Editing a nanobody against a plasmid stabilization protein

The target is a plasmid stabilization protein from Coriobacteriales: MACSYVLLPRAQMDFENIVRYLSVELASPSAAARFVDAFEKNIALVCGQPEMYPLSRMSEVAARGYRAMPVMRYIVLYAHRDDKIVVAHIFHSLQDYARYV

The starting binder is a 120-residue nanobody: QVQLQESGGGLVQAGGSLRLSCAASGSTSGILKMGWYRQAPGKQRELVAAIQKPGLTNYANSVKGRFTISRDNAANTVYLQMNSLKPEDTAVYYCNVVKAITDDDFYDYWGQGTQVTVSS

Folding the sequences together gives this model.
Amino acid sequence: MACSYVLLPRAQMDFENIVRYLSVELASPSAAARFVDAFEKNIALVCGQPEMYPLSRMSEVAARGYRAMPVMRYIVLYAHRDDKIVVAHIFHSLQDYARYV
Amino acid sequence: QVQLQESGGGLVQAGGSLRLSCAASGSTSGILKMGWYRQAPGKQRELVAAIQKPGLTNYANSVKGRFTISRDNAANTVYLQMNSLKPEDTAVYYCNVVKAITDDDFYDYWGQGTQVTVSS
Repeated sequence: MACSYVLLPRAQMDFENIVRYLSVELASPSAAARFVDAFEKNIALVCGQPEMYPLSRMSEVAARGYRAMPVMRYIVLYAHRDDKIVVAHIFHSLQDYARYV
Repeated sequence: QVQLQESGGGLVQAGGSLRLSCAASGSTSGILKMGWYRQAPGKQRELVAAIQKPGLTNYANSVKGRFTISRDNAANTVYLQMNSLKPEDTAVYYCNVVKAITDDDFYDYWGQGTQVTVSS
């Protein structure tokens, strides 16, 4: 695999909060495991096709190259930079994504 | 700046094992991801394995099931356990660290490399 990924600090926090929410708040370790598996599967797909998802609808975020990738009920905000998939944010699709996207 | 020190390389017979270590020192706050790349003569440098968090690991297909990456955050050290080594694993192995510069940017740091040679 020529492409790697990195979660920027906010995205790392978002990822941890989601896993904690699923495993602890919802008492569903299996849902947390499914989210992690889906995240890594989708990251691998965008590594092969970085532009497979559309740019963010927010012009400022789109201008920096961020695209919106759905993973289960979540939206992953990513860009392709420096031979990496860079993840800036992960939020729930039912939240006001205009505030984050 | 971040300084990286690799260790654990060497010569081993096919089927054998080695464990690589890489300790980061200096300005280590903001380290996001640690990992290993390798480069064989005449080939491009390729990702071997990397880890950001437990459960957030990246492996090259050629090493899955044989190599295991782990990280000690308190020591700022990443390890690569290499089992069932093959002659095709012969390369210089480079430690890589990805460090946040800002909330929206990062920088790669690289070690000097350690030789792994697997004889048949």

The site spans a target strand around Tyr5 to Leu7, helical residues including Gln12, Phe15, Glu16 and Phe39, and a patch from Arg81 to Val86. Numbering is sequential along each chain, with no antibody scheme. All structures and binding effects here are computed, and none is measured. Each design edits the best so far, called the parent.

We begin with F106R. In CDR3, Phe106 rests on the target's Val6, Lys84 and Val86. The edit probably leaves the binder holding the target far less tightly, and the model finds no reliable pose. A positive charge likely suits neither the valines nor the neighboring lysine.

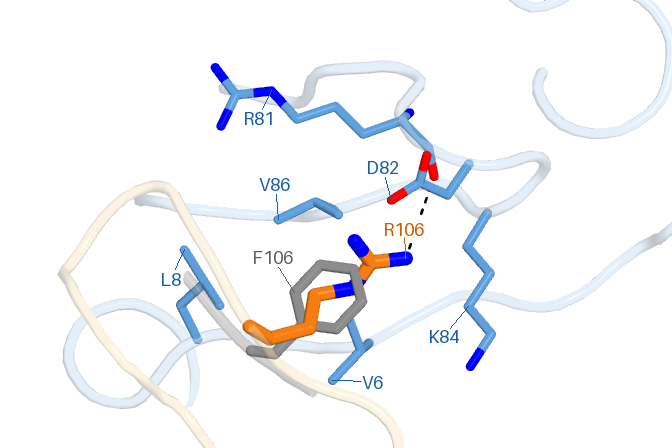
F106R near target Val6, Lys84 and Val86, with the old side chain gray, the new one orange and target residues blue. Throughout, dashed lines are the polar contacts of just the one model drawn; the text follows the consensus of the predictions, so the two can differ.

K33Q changes a CDR1 lysine that hydrogen-bonds to the backbone of target Tyr5. In silico, it should lower affinity sharply. No convincing complex emerges, perhaps because glutamine is shorter and uncharged.

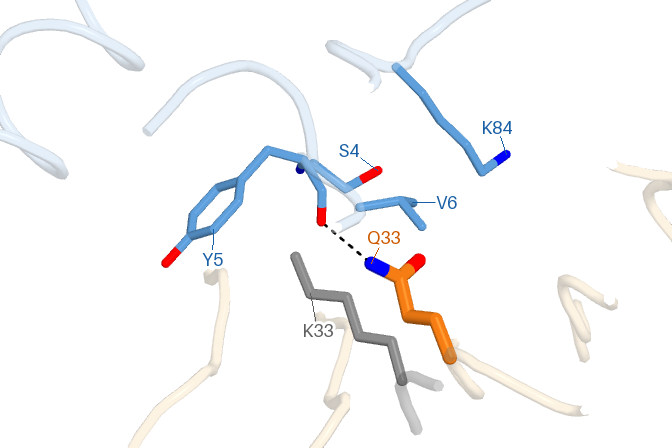
K33Q beside target Tyr5 and Val6.

T57N+F106Y alters CDR2's Thr57, whose backbone bonds to target Glu40, along with Phe106 on its valine patch. Engineered into the parent, the pair tightens predicted binding and is carried forward. Asn57 only grazes the target, while Tyr106 stays against Lys84 and Val86 and hydrogen-bonds to Asp82 and the Arg81 backbone. Adding a hydroxyl while keeping the ring may help, though neither edit is tested alone.

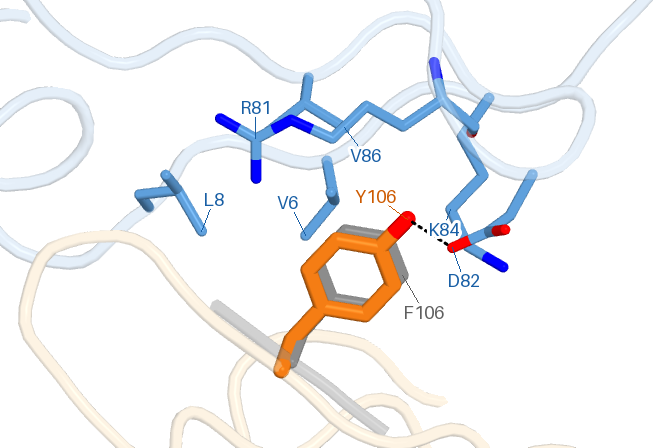
F106Y among target Arg81, Asp82, Lys84 and Val86.

Q52W replaces a CDR2 glutamine that lies against target Leu7 and hydrogen-bonds to its backbone and to Gln12. According to the structural model, binding decreases greatly, with no trustworthy pose. Tryptophan's bulky ring probably cannot reproduce the amide's bonds.

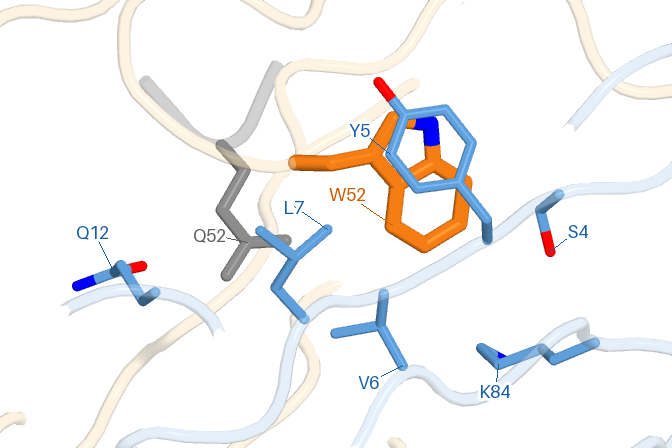
Q52W overlaid on the parent's pose, near target Leu7 and Gln12.

Q52F+N58S changes that same glutamine and Asn58, a CDR2 residue touching target Tyr5. The pair is predicted to leave the binder attached much less tightly. The pose is again uncertain. Phenylalanine's side chain cannot make Gln52's hydrogen bonds, but the serine may share responsibility.

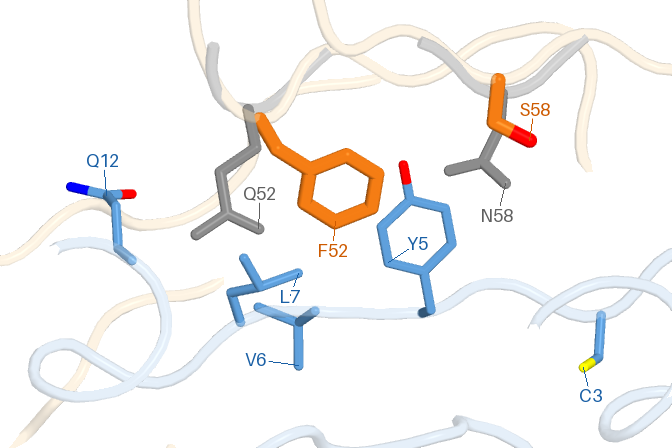
Q52F+N58S overlaid on the parent's pose, near target Tyr5, Leu7 and Gln12.

K33R returns to Lys33, which in this parent touches target Tyr5 and Val6 as well as bonding to the Tyr5 backbone. In silico, it should raise affinity, and it joins the parent. Arg33 keeps those contacts and adds a hydrogen bond to Tyr5, while binder Leu56 and Tyr106 gain contact with Leu7 and Leu8, respectively. Arginine likely works by retaining length and charge while offering more hydrogen-bond donors.

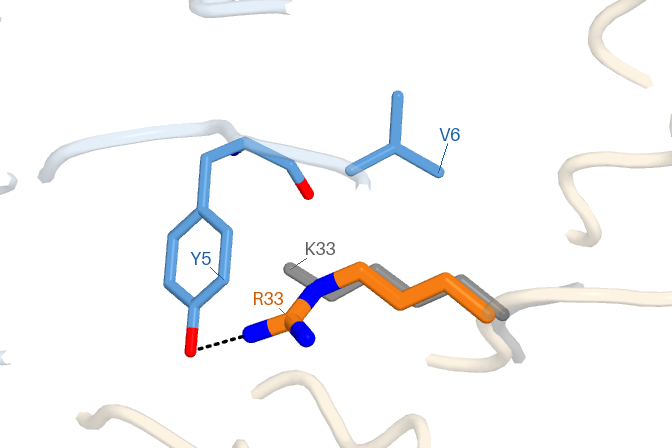
K33R against target Tyr5 and Val6.

L56Y edits the CDR2 leucine nestled among target Leu7, Phe15 and Phe39. Introduced into the parent, it loosens modelled binding substantially. Tyr56 reaches only Phe15, and the binder loses Arg33's extra bond to Tyr5 and Asn58's bond to the Cys3 backbone. This hydrophobic hollow seems to fit a branched side chain better than a long, flat ring.

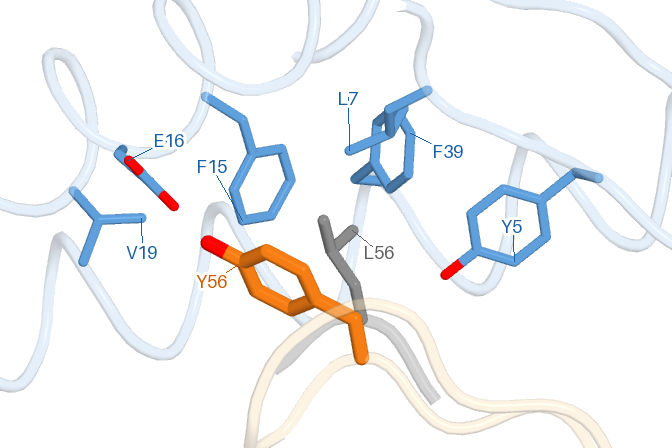
L56Y near target Leu7, Phe15 and Phe39.

L56F+D108Y changes the same leucine and CDR3's Asp108, which forms a salt bridge with target Lys84. The structural model shows a large decrease in binding. The nanobody docks differently, with Phe56 making no lasting contact and Tyr108 meeting target Pro54, Ala68, Pro70 and Ile75. Either the ring at 56 or the lost salt bridge could unseat it.

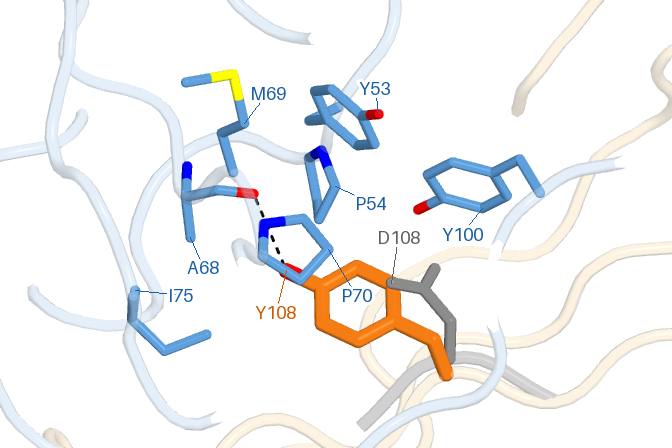
D108Y near target Pro54, Ala68, Pro70 and Ile75, with the parent overlaid on the new pose.

P54V replaces a CDR2 proline that just brushes target Phe15. It probably leaves the binder gripping less tightly. Val54 contacts Gln12, Phe15 and Glu16, and binder Leu56 gains neighbors, but binder Lys53 loses its salt bridge to Glu16. Proline may hold the loop in a shape that matters more than the added contact.

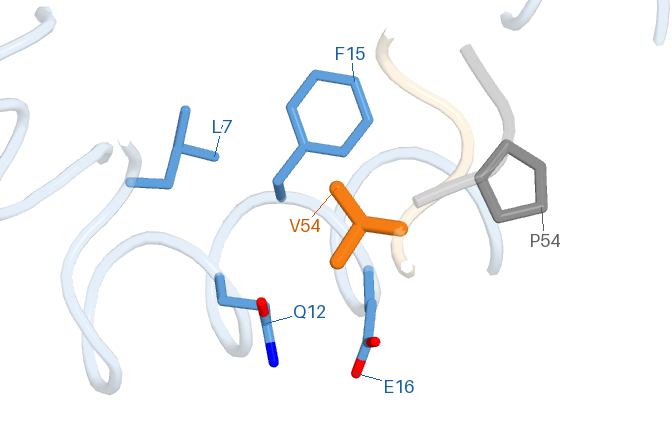
P54V near target Gln12, Phe15 and Glu16, with the parent overlaid on the new pose.

R33V+K53R changes Arg33, bonded to target Tyr5, and Lys53, which lies along Gln12 and pairs with Glu16. In silico, the combination should lower affinity steeply. Arg53 preserves the lysine's contacts, whereas Val33 touches only Val6. The missing Tyr5 bonds are the likelier cause, although the edits are not separated.

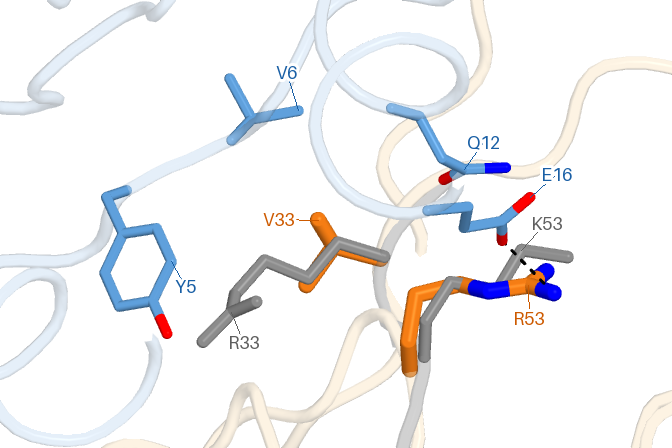
R33V+K53R with target Tyr5, Val6, Gln12 and Glu16.

L32R+N58Y edits CDR1's Leu32, which covers target Val6, Leu8 and Pro9, and Asn58, which touches Tyr5 and bonds to the Cys3 backbone. Built into the parent, the pair greatly loosens predicted binding. In a different pose, Arg32 pairs with target Asp37 and Tyr58 meets Glu16, Val19 and Arg20. Charge on a hydrophobic patch and bulk at 58 are both plausible causes.

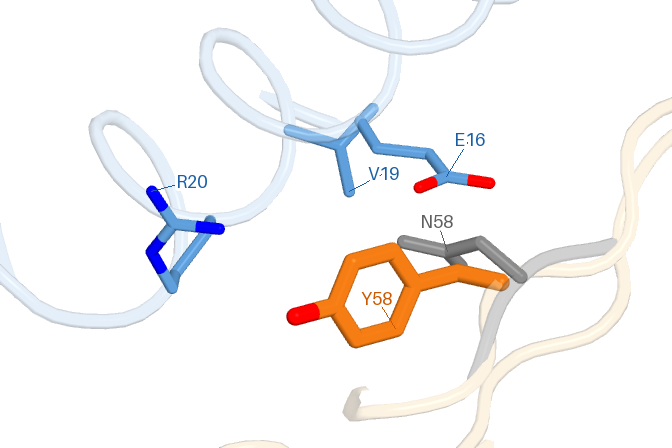
N58Y near target Glu16, Val19 and Arg20, with the parent overlaid on the new pose.

R33A trims the arginine lying along target Tyr5 and Val6 to a methyl group. According to the model, binding decreases sharply. Ala33 has no stable contact, and despite some new bonds elsewhere, the binder loses the links from Gln52 to Gln12 and Lys53 to Glu16. A long, positive side chain here seems to help position CDR2 too.

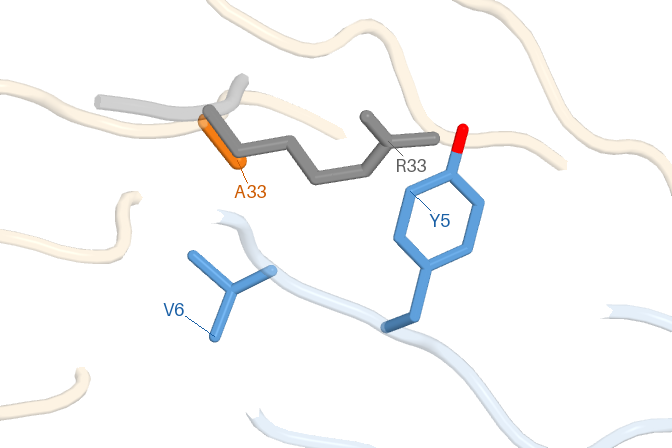
R33A beside target Tyr5 and Val6.

N58L+D105A replaces Asn58, at target Cys3 and Tyr5, and CDR3's Asp105, which skims Leu8 and Arg81. The pair is expected to leave the binder holding far less tightly. The nanobody adopts another pose, with Leu58 on target Val19 and Arg20 and Ala105 making no steady contact. Losing the asparagine's hydrogen bond may matter, but so may losing the aspartate's charge.

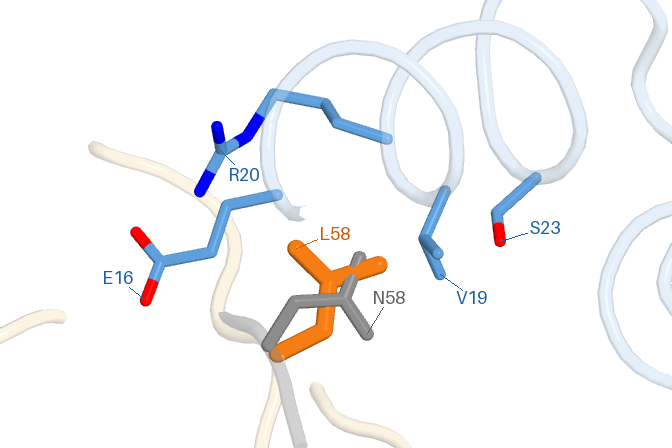
N58L near target Val19 and Arg20, with the parent overlaid on the new pose.

P54D+Y106R changes Pro54, at the edge of target Phe15, and Tyr106, which sits on Leu8, Lys84 and Val86 and bonds to Asp82. In silico, affinity should fall a long way. No dependable pose is found. Arginine at 106 was already damaging alone, and aspartate near target Glu16 may add repulsion.

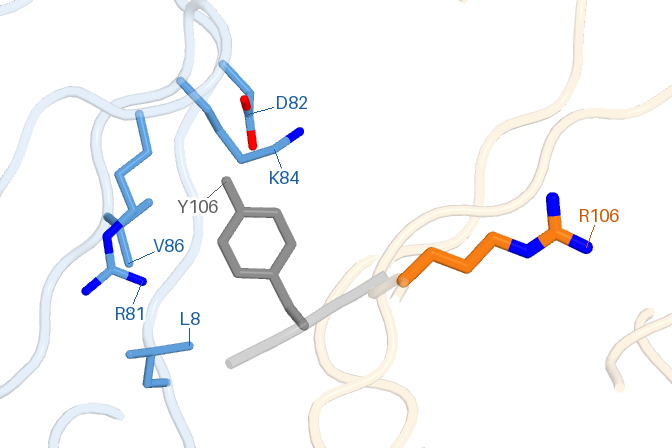
Y106R overlaid on the parent's pose, near target Leu8, Asp82, Lys84 and Val86.

Y106H puts a smaller, more polar ring in that tyrosine's place. Engineered into the parent, it loosens computed binding considerably. His106 makes only glancing contacts, the pose shifts, and binder Leu56 leaves Phe39 while Arg33 loses a bond to Tyr5. The patch appears to need the broader nonpolar face of phenylalanine or tyrosine.

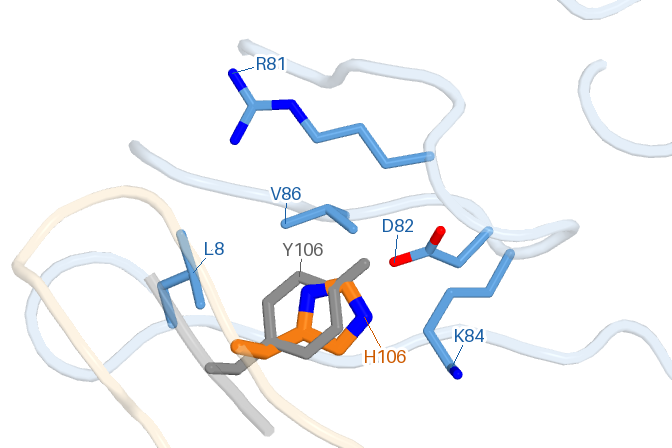
Y106H among target Leu8, Asp82, Lys84 and Val86.

N58Y+D108E enlarges Asn58, bonded to the target's Cys3 backbone, and Asp108, paired with its Lys84. The structural model predicts a large decrease in binding. Tyr58 now touches Ser4, and Glu108 keeps the salt bridge but approaches the negatively charged Asp82. Binder Arg33 loses its packing and extra bond at Tyr5 and comes close to positive Lys84. Either edit could underlie these unfavorable pairings.

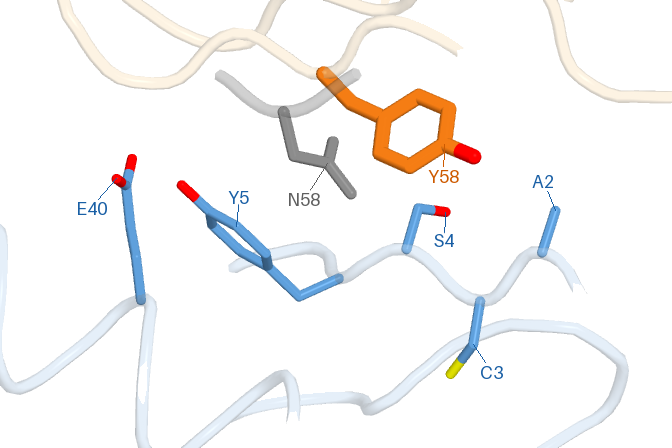
N58Y near target Cys3, Ser4 and Tyr5.

The best design carries K33R+T57N+F106Y, has a confidently modelled interface, and is predicted to bind far better than the start: QVQLQESGGGLVQAGGSLRLSCAASGSTSGILRMGWYRQAPGKQRELVAAIQKPGLNNYANSVKGRFTISRDNAANTVYLQMNSLKPEDTAVYYCNVVKAITDDDYYDYWGQGTQVTVSS

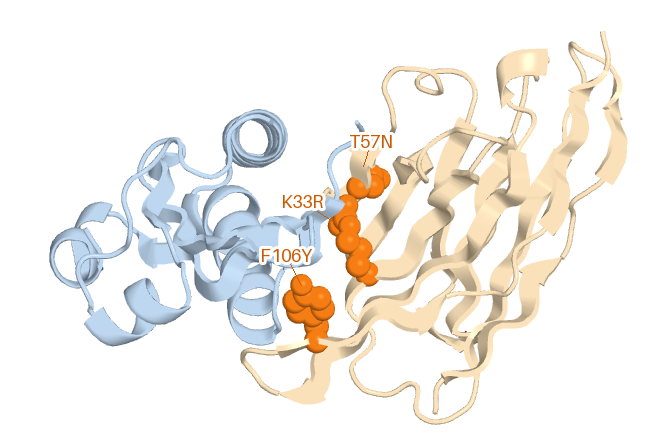
The final complex, with the target pale blue, the binder pale orange and side chains that differ from the start as orange spheres.

The predictions favor a long, positive hydrogen-bond donor at binder position 33, preferably arginine, against target Tyr5 and Val6. At 106 they favor a six-membered aromatic ring over Lys84 and Val86, with tyrosine also reaching Asp82. In CDR2 they favor Gln52 bonding to Leu7 and Gln12, Pro54 beside a positive residue at 53 that pairs with Glu16, and Leu56 among Leu7, Phe15 and Phe39.

Leu32, Asn58 and Asp108 also look worth keeping, though they were only changed in pairs. Binder Asp104, paired with target Arg64 and Arg81, was never varied. The predictions argue against short or neutral residues at 33, aromatic rings at 52 or 56, arginine or histidine at 106, and new contacts that cost an existing salt bridge.